# Reading substitutions in a minibinder against a FadR family regulator

The surface covered on our target, a FadR family transcriptional regulator, is made of helices, loops and a short piece of strand. Methionines, leucines and isoleucines supply much of it, with charged side chains scattered among them. An 84-residue minibinder lies across it, making contact through its second and third helices.

Target sequence: MNTEDLKSLIPAVDTRSLVDRVEMNLMDFFIRRNLKPGDPIPKELELSAAMGVSRTVIRESLNRLKTMGLIESKKHRGTIIKSPDIAEILQKSMIPRILNESTLKDVFEMRLILEVGMADLIVSRATDEDIEELFEIVKNESLQTADTLFDVDYEIHFHGKLYEITGNETLKSFQSLLLPIFNYAYSSGLINKHIETKHYVSHKELVEILRHRDAGKFRKGMRWHLENHFRRIMVNSDDSAVNDGGTEATLNSPEVTSLS

Starting binder: SFFDDLFEEFQEAAKNGNPYKAAKLLLQLLLAFMAIAQSNDDDDDDDDDDDDDDDDDADDAFTLLMRAVYEFYKLIRKIRKEES

In silico complex, binder last:
């Protein structure tokens, strides 16, 4: 008798519902006990015995709570309550109904404001060693074109270094919030539309501008470099890629009367 | 309190299945909690010992924040199931 025969004779138990109930009961327990960050929770065997379910169900329920960032395993210390973290919440909120085209536009506008706005800080604070490091980053990058610049590792590494150069701890913290959203947009295909660009500034070109320590040119270069990422999120543009009046190009139909 | 009012708004958004509004309110809750807990976000500041670990109000805020994070991820999980 094979497993398929048994499945037809013995109805499957819906373990998803059981895991869901155990998960909720664990959360209710943590809340009623007023557990704080760092407090240990009972071990799997203890929970299994107390709740009358298998260790496999307990482990799956605990794994879900770990994925939510509410508990964490510490090697040799067991599982403890974890304090929620903004960056983790943002990363785990990356679903189409939250990070759609409109919200990505808003986030990239914030990125544009910050990274263009910090150009003077970068030029004034970059050491010669910083510029050399930036060159080493871009030296290994393939020849950049508008069509092939979505190598996320180079994007994160180059722009991450720019935030570091500012020496502003708050700006460096924003890197940890903003760049995962950018990575999600790339990996989800939301930034895969080809655009025609007449003014594209590559990472390599930005380093060359920075060597001349011309803050005005660097700011303009950053503006054009980031503008193309922004336009890739905006799928509808009636103008050439350089002349974008597409400040609100989410709906370019003349019939948009404001759907609120 | 302001924190409790935010939590009630969050619960309404989560119950209504509005993930965008729920996410915004959850972030506001997190920021409000961090303001209650510390003068500034996330410094390794050893002087903030009056902020929370020994105060019932801070414990209550953390418990509500924990509940909010859990409810939010339940909402996300439900949405992902409906999209499959």
């Amino acid at each position: 008798m094979n497993t398929e025969d048994l499945k037809s004779l013995i109805p499957a138990v819906d373990t998803r519902s059981l895991v869901d109930r155990v998960e909720m009961n664990l959360m209710d327990f943590f809340i009623r006990r007023n557990l704080k960050p760092g407090d240990p929770i009972p071990k799997e065997l203890e929970l299994s015995a107390a709740m009358g379910v298998s260790r496999t169900v307990i482990r799956e329920s605990l794994n879900r709570l770990k994925t939510m960032g509410l508990i964490e395993s510490k090697k040799h210390r067991g599982t403890i309550i974890k304090s929620p973290d903004i960056a983790e919440i943002l990363q785990k909120s990356m679903i189409p109904r939250i990070l759609n085209e409109s919200t990505l536009k808003d986030v990239f506008e914030m990125r544009l404001i910050l990274e263009v706005g910090m150009a003077d800080l970068i030029v004034s604070r970059a050491t010669d060693e910083d510029i050399e490091e930036l060159f080493e980053i871009v030296k290994n990058e393939s020849l950049q074109t508008a069509d092939t610049l979505f190598d996320v590792d180079y994007e994160i590494h180059f722009h991450g270094k720019l935030y570091e150069i500012t020496g502003n701890e708050t700006l460096k913290s924003f890197q940890s919030l903003l760049l995962p959203i950018f990575n999600y947009a790339y990996s989800s295909g939301l930034i895969n539309k080809h655009i025609e660009t007449k003014h594209y500034v590559s990472h390599k070109e930005l380093v060359e501008i920075l060597r001349h320590r011309d803050a005005g040119k660097f700011r303009k270069g950053m503006r054009w470099h980031l503008e193309n990422h922004f336009r890739r999120i905006m799928v509808n543009s009636d103008d050439s890629a350089v002349n974008d009046g597409g400040t609100e190009a989410t709906l370019n139909s003349p019939e948009v009367t404001s759907l609120s | 309190s302001f924190f409790d009012d935010l939590f009630e708004e969050f619960q309404e958004a989560a119950k209504n299945g509005n993930p965008y509004k729920a996410a915004k309110l959850l972030l506001q809750l997190l920021l409000a909690f961090m303001a209650i807990a510390q003068s500034n976000d996330d410094d390794d500041d050893d002087d903030d010992d009056d902020d929370d670990d020994d105060d019932d109000d801070a414990d209550d805020a953390f418990t509500l924040l924990m509940r909010a994070v859990y409810e939010f991820y339940k909402l996300i999980r439900k949405i992902r199931k409906e999209e499959s």

Every structure and every effect on binding here is computed, and none is measured. Each round alters the best design so far, which we call the parent sequence, and is judged against it.

## Round 1: P19E, V69R and Y70L

The binder's P19 rests on target R97 and I98, and its V69 on target L70 and P84. Binder Y70 hydrogen-bonds to target E23 while nestling among E23, M24, M27, L65, M68 and L70. Are P19E, V69R and Y70L together likely to harm binding?

Prediction: Yes, they are likely harmful, and the parent sequence stays.

The binder shifts on the target. Its E19 finds no lasting partner, its R69 lies on target L70 and I89 and hydrogen-bonds to the M68 backbone, and the leucine at 70 reaches only target M27 and I31. Losing the tyrosine's broad packing and hydrogen bond is a plausible cause, though any of the three could contribute.

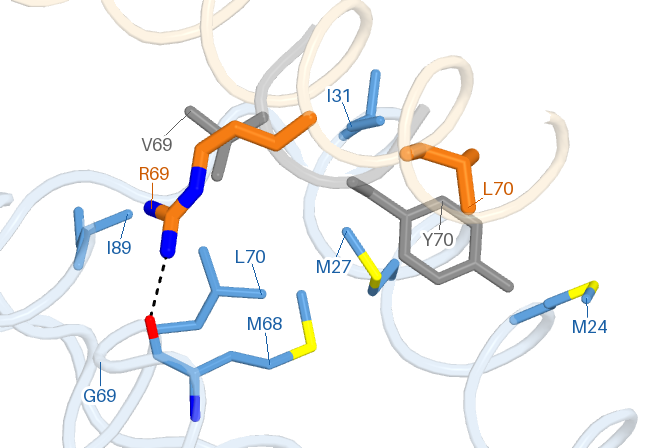
Y70L and V69R near target M24, M27, I31, M68, L70 and I89, with old side chains gray, new ones orange and target residues blue. Only one of the repeated predictions is pictured each time, with dashes for its possible hydrogen bonds; the text goes by what most predictions agree on, which may be fewer bonds.

## Round 2: F72Y, R77Y and E83M

Binder F72 sits against target S93 and I98. Binder R77 forms a salt bridge with target E23, though close to the like-charged R64, and binder E83 grazes target R97. Is a variant with F72Y, R77Y and E83M likely to gain or lose affinity?

Prediction: It is likely to lose affinity, so none of these is kept.

Y72 now leans on target I89, Y77 has no stable contact, and M83 only brushes target I95. The missing salt bridge may matter, since tyrosine cannot replace arginine's charge, but this round cannot separate the substitutions.

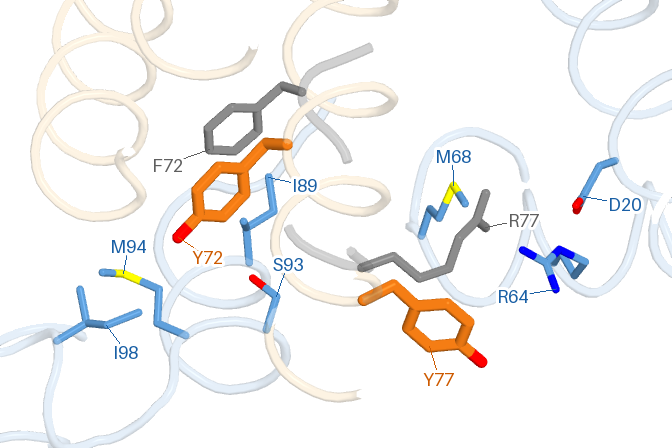
F72Y and R77Y with target D20, R64, M68, I89, S93 and I98.

## Round 3: M34W

M34, on the binder's second helix, makes only glancing contact with target I86. Does M34W reduce affinity for the target?

Prediction: No, it leaves affinity about where it is, and we keep M34.

The larger tryptophan reaches target L177. That contact lies outside the main patch, which may be why it adds no clear benefit.

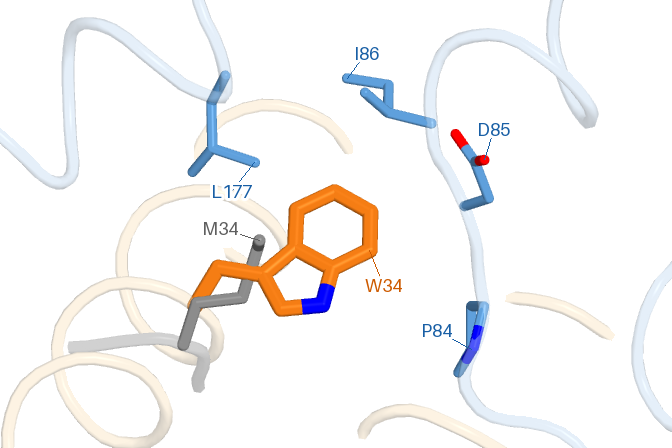
M34W near target P84, I86 and L177, with the old binder overlaid on the new pose.

## Round 4: M66F

M66, on the binder's third helix, lies against target M27 and F30. Does M66F improve complementarity at the interface?

Prediction: Yes, modelled binding improves, and M66F enters the parent sequence.

Phenylalanine holds both earlier partners and extends to target L70 and I81, while binder F62 gains contact with target P84. A broad, rigid ring probably fills this hydrophobic hollow more completely than a slender, flexible methionine.

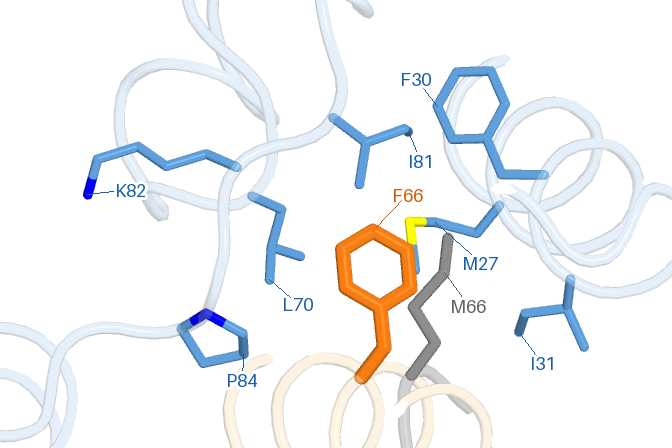
M66F among target M27, F30, I31, L70 and I81.

## Round 5: A23L

The small A23, on the binder's second helix, touches target I98. Would you call A23L a favourable change for binding?

Prediction: It is neutral, neither favourable nor harmful, and the parent sequence is unchanged.

Leucine adds target S93 to the I98 contact. Elsewhere, binder R80 settles on target I95, but binder F62 leaves target P84. There seems to be room for leucine, with gains and losses perhaps cancelling.

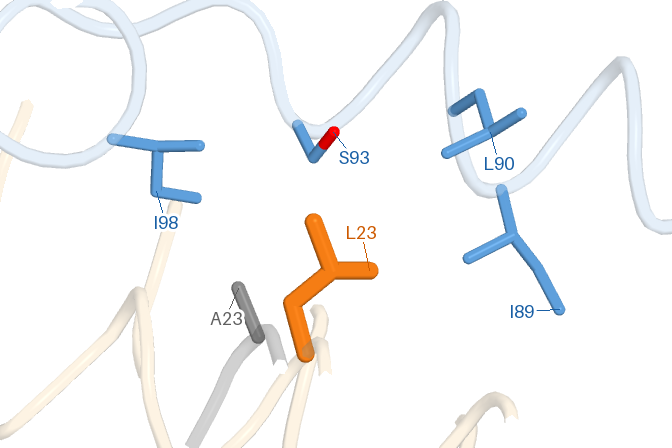
A23L beside target I89, L90, S93 and I98.

## Round 6: Y20K, A23L and V69T

In the current parent sequence, Y20 only skims target R97, I98 and T103. Binder A23 touches target I98, and binder V69 lies on target L70, P84 and I89. What is the expected effect of combining Y20K, A23L and V69T?

Prediction: They are expected to enhance binding, and all three join M66F in the parent sequence.

K20 hydrogen-bonds to target T103, L23 covers target S93 and I98, and T69, about the size of valine, stays on target L70 and P84. Binder R80 again meets target I95. Because A23L alone was neutral, the gain probably involves the other substitutions or their combination. The lysine's hydrogen bond is a candidate, but it is never tested separately.

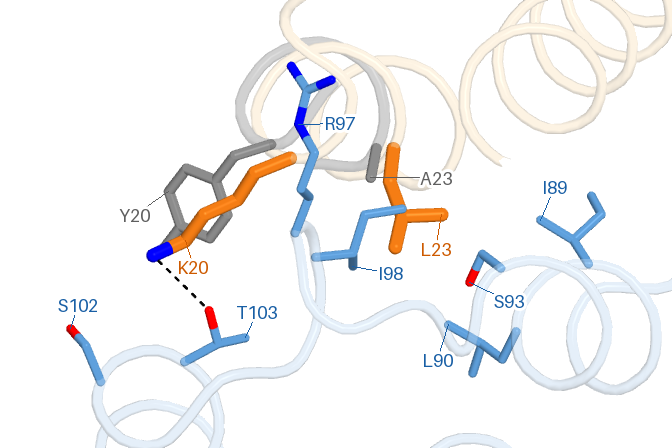
Y20K and A23L near target S93, R97, I98, S102 and T103.

## Round 7: T63Q, F72Y and I76L

Binder T63 rests on target I31 and hydrogen-bonds to N34. Farther along the helix, F72 contacts target S93 and I98, and I76 contacts target I95. Are T63Q, F72Y and I76L together likely to be harmful?

Prediction: No, they are likely neutral, and they are not carried forward.

Q63 keeps the threonine's partners and adds a hydrogen bond to the backbone of target L35. Y72 hydrogen-bonds to target S93, L76 moves to target K92, and binder L23 loses S93. New polar contacts may simply be making up for lost packing.

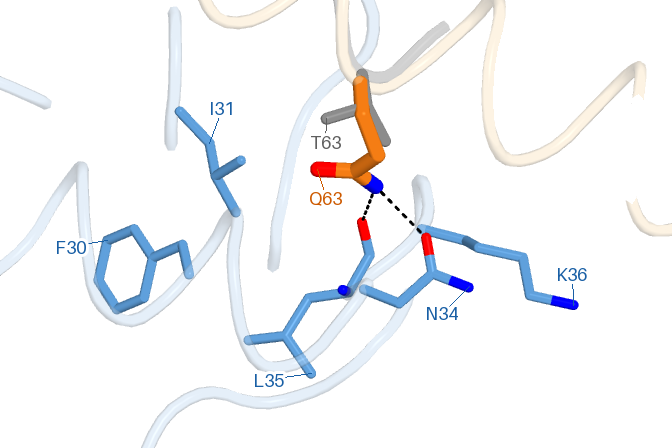
T63Q alongside target F30, I31, N34, L35 and K36.

## Round 8: I76W

Binder I76 leans on I95, in a loop of the target. Should we expect I76W to gain or lose affinity?

Prediction: It is likely to lose affinity, so I76 remains.

Tryptophan touches both target I95 and I98, but look at its neighbours. The backbone hydrogen bond from binder G17 to target R97 disappears, as does the packing of binder P19 and I79 on R97. New contacts farther off, with target D106 and F174, evidently do not compensate. Since leucine was tolerated here in round 7, the likely trouble is bulk that disturbs the fit around this loop.

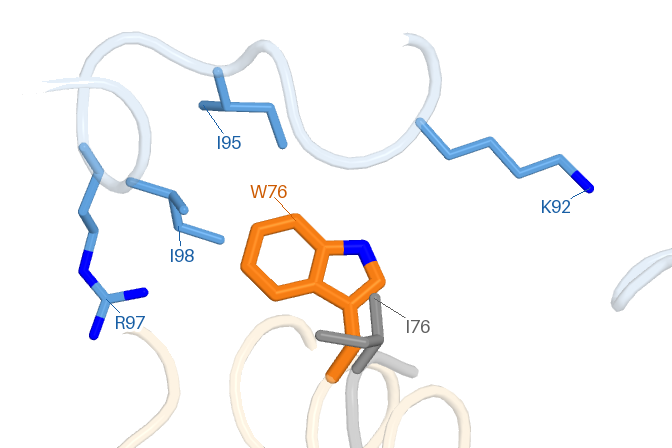
I76W next to target K92, I95, R97 and I98.

## Round 9: D4T

D4 belongs to the binder's first helix and has no persistent contact with the target. Does D4T reduce affinity?

Prediction: No, affinity stays much as it is, and D4 is retained.

Threonine finds no partner either. Removing a charge this far from the interface presumably changes little that the target can sense.

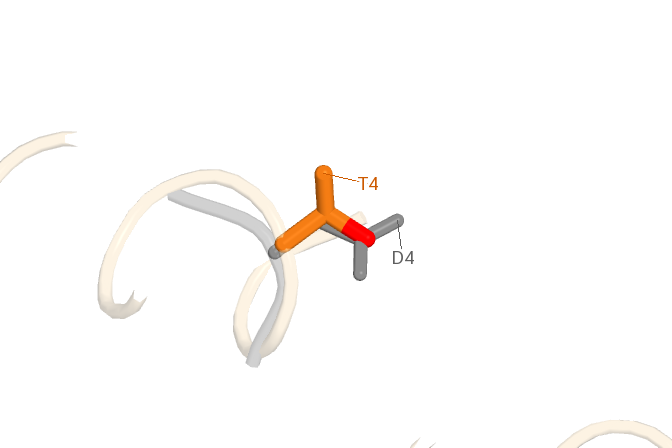
D4T, with no target residue near enough to be drawn.

## Round 10: T63Q

Recall that binder T63 packs against target I31 and hydrogen-bonds to N34. Does T63Q on its own improve complementarity?

Prediction: No, modelled binding is essentially unchanged, and we keep threonine.

Glutamine lies along target I31 and N34, and its hydrogen bond goes to the L35 backbone instead. Binder R67 gains a salt bridge with target D28, while binder F62 loses target S83. This looks like an even trade at a site that accepts either polar side chain.

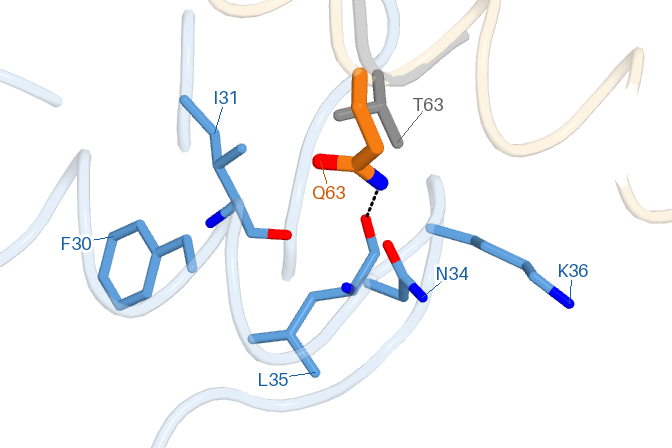
T63Q with target F30, I31, N34, L35 and K36.

## Round 11: P19Q, D59S and L65A

Binder P19 lies on target R97 and I98, binder D59 on target K36, and binder L65 on target P84. Do P19Q, D59S and L65A make a favourable change?

Prediction: No, they are unfavourable, and the parent sequence stands.

Q19 retains only target I98, S59 scarcely reaches target N34 and K36, and A65 scarcely reaches target P84. Binder G17 also loses its hydrogen bond to target R97. Despite some new packing elsewhere, contact thins at all three sites, so we can suspect each without singling one out.

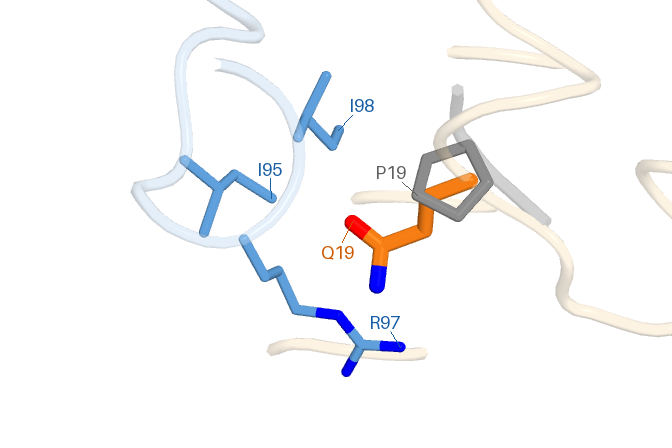
P19Q near target I95, R97 and I98.

## Round 12: F72Y

The ring of binder F72 rests against target S93 and I98. What effect should we expect from F72Y alone?

Prediction: It is expected to have no appreciable effect, so F72 stays.

The added hydroxyl hydrogen-bonds to target S93, apparently in fair exchange for the phenylalanine's packing. This hints that R77Y or E83M was the greater problem in round 2, although the parent sequence and the tyrosine's contacts differed there.

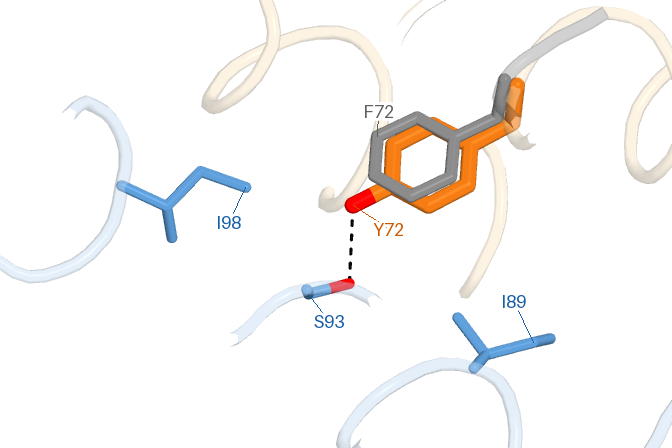
F72Y beside target I89, S93 and I98.

## Round 13: L27I

L27, on the binder's second helix, contacts target I86. Is L27I likely to harm binding?

Prediction: No, it is likely neutral, and leucine is kept.

Isoleucine meets the same target residue. The two side chains share size and hydrophobicity, and this contact seems indifferent to where the branch falls.

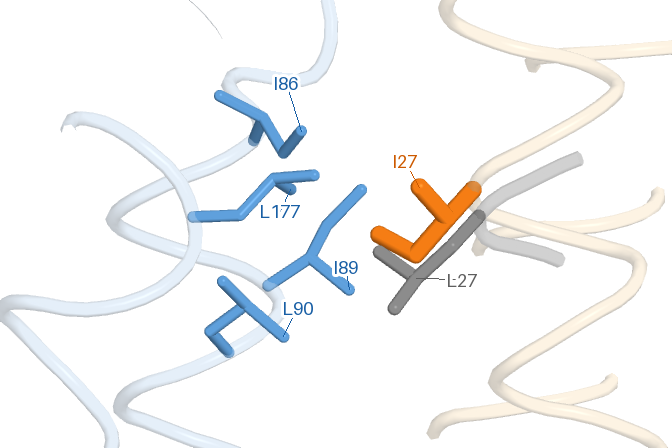
L27I near target I86, I89, L90 and L177.

## Round 14: F62Y

Binder F62 sits between target K36 and P37 on one loop and target I81 and S83 in and just beyond a strand. Is F62Y likely to gain or lose affinity?

Prediction: It is likely to lose affinity, and F62 remains.

Tyrosine holds target K36 and P37 but gives up I81 and S83, and binder L27 comes away from target I86. Unlike the hydroxyl at position 72, this one finds no hydrogen-bond partner on the target, and it probably keeps the ring from seating fully.

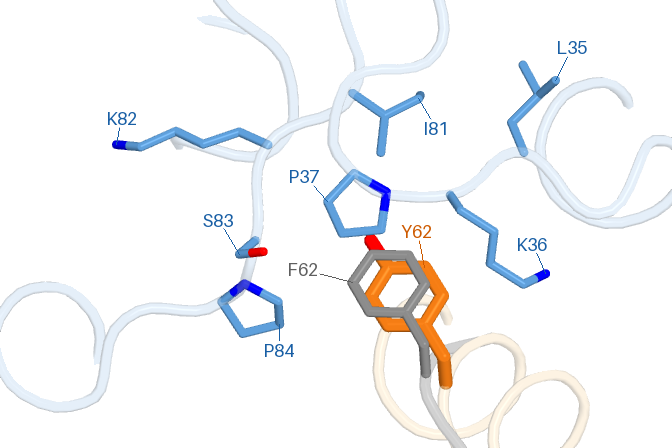
F62Y among target K36, P37, I81, S83 and P84.

## Round 15: F2A

F2, at the start of the binder's first helix, has no regular partner on the target. Does F2A reduce affinity?

Prediction: No, it leaves affinity about the same, and the parent sequence keeps F2.

Alanine makes no lasting contact either, so losing the ring probably costs the interface nothing.

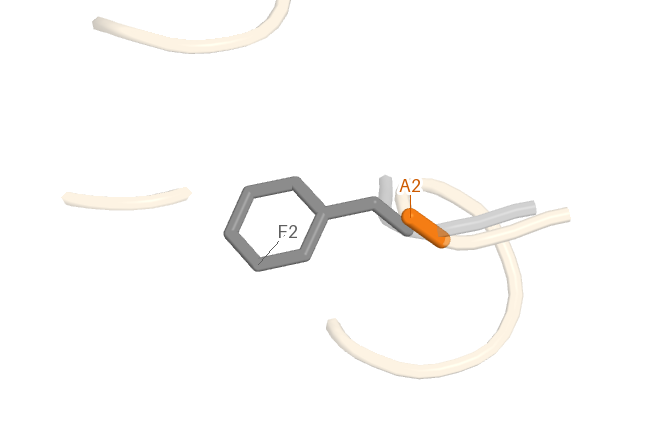
F2A, too distant for any target residue to be drawn.

## What the target asks of a binder

The best design overall comes from round 6 and carries Y20K, A23L, M66F and V69T. It is predicted to bind far better than the starting design, and its modelled interface is a confident one.

Final binder: SFFDDLFEEFQEAAKNGNPKKALKLLLQLLLAFMAIAQSNDDDDDDDDDDDDDDDDDADDAFTLLFRATYEFYKLIRKIRKEES

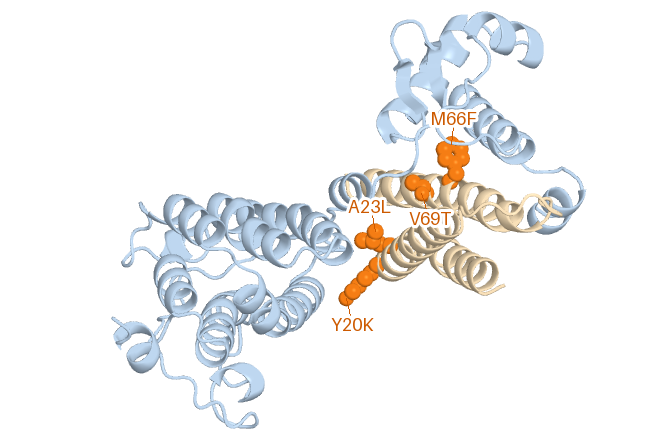
The final complex, with the target pale blue, the binder pale orange and side chains that differ from the start as orange spheres.

The predictions favour an aromatic core on the binder's third helix. Phenylalanine at 66 fills the hollow formed by target M27, F30, L70 and I81, and phenylalanine at 62 fits between target P37 and I81. Tyrosine at 70 combines broad packing with a hydrogen bond to target E23, which also pairs with binder R77. Binder Y70, R77, P19, D59 and L65 all seem worth preserving, though each was replaced only alongside other substitutions.

Around that core, the predictions favour a medium aliphatic side chain at binder 76, leaving target R97 in contact with binder G17, P19 and I79. They also favour lysine at 20, leucine at 23 and threonine at 69 as a set. There is latitude for threonine or glutamine at 63, phenylalanine or tyrosine at 72, and leucine or isoleucine at 27, while the changes tried at 2, 4 and 34 make little difference.

The predictions argue against tyrosine at 62, tryptophan at 76 and, less certainly, arginine at 69. An added contact appears to be worth having only if the surrounding fit survives it.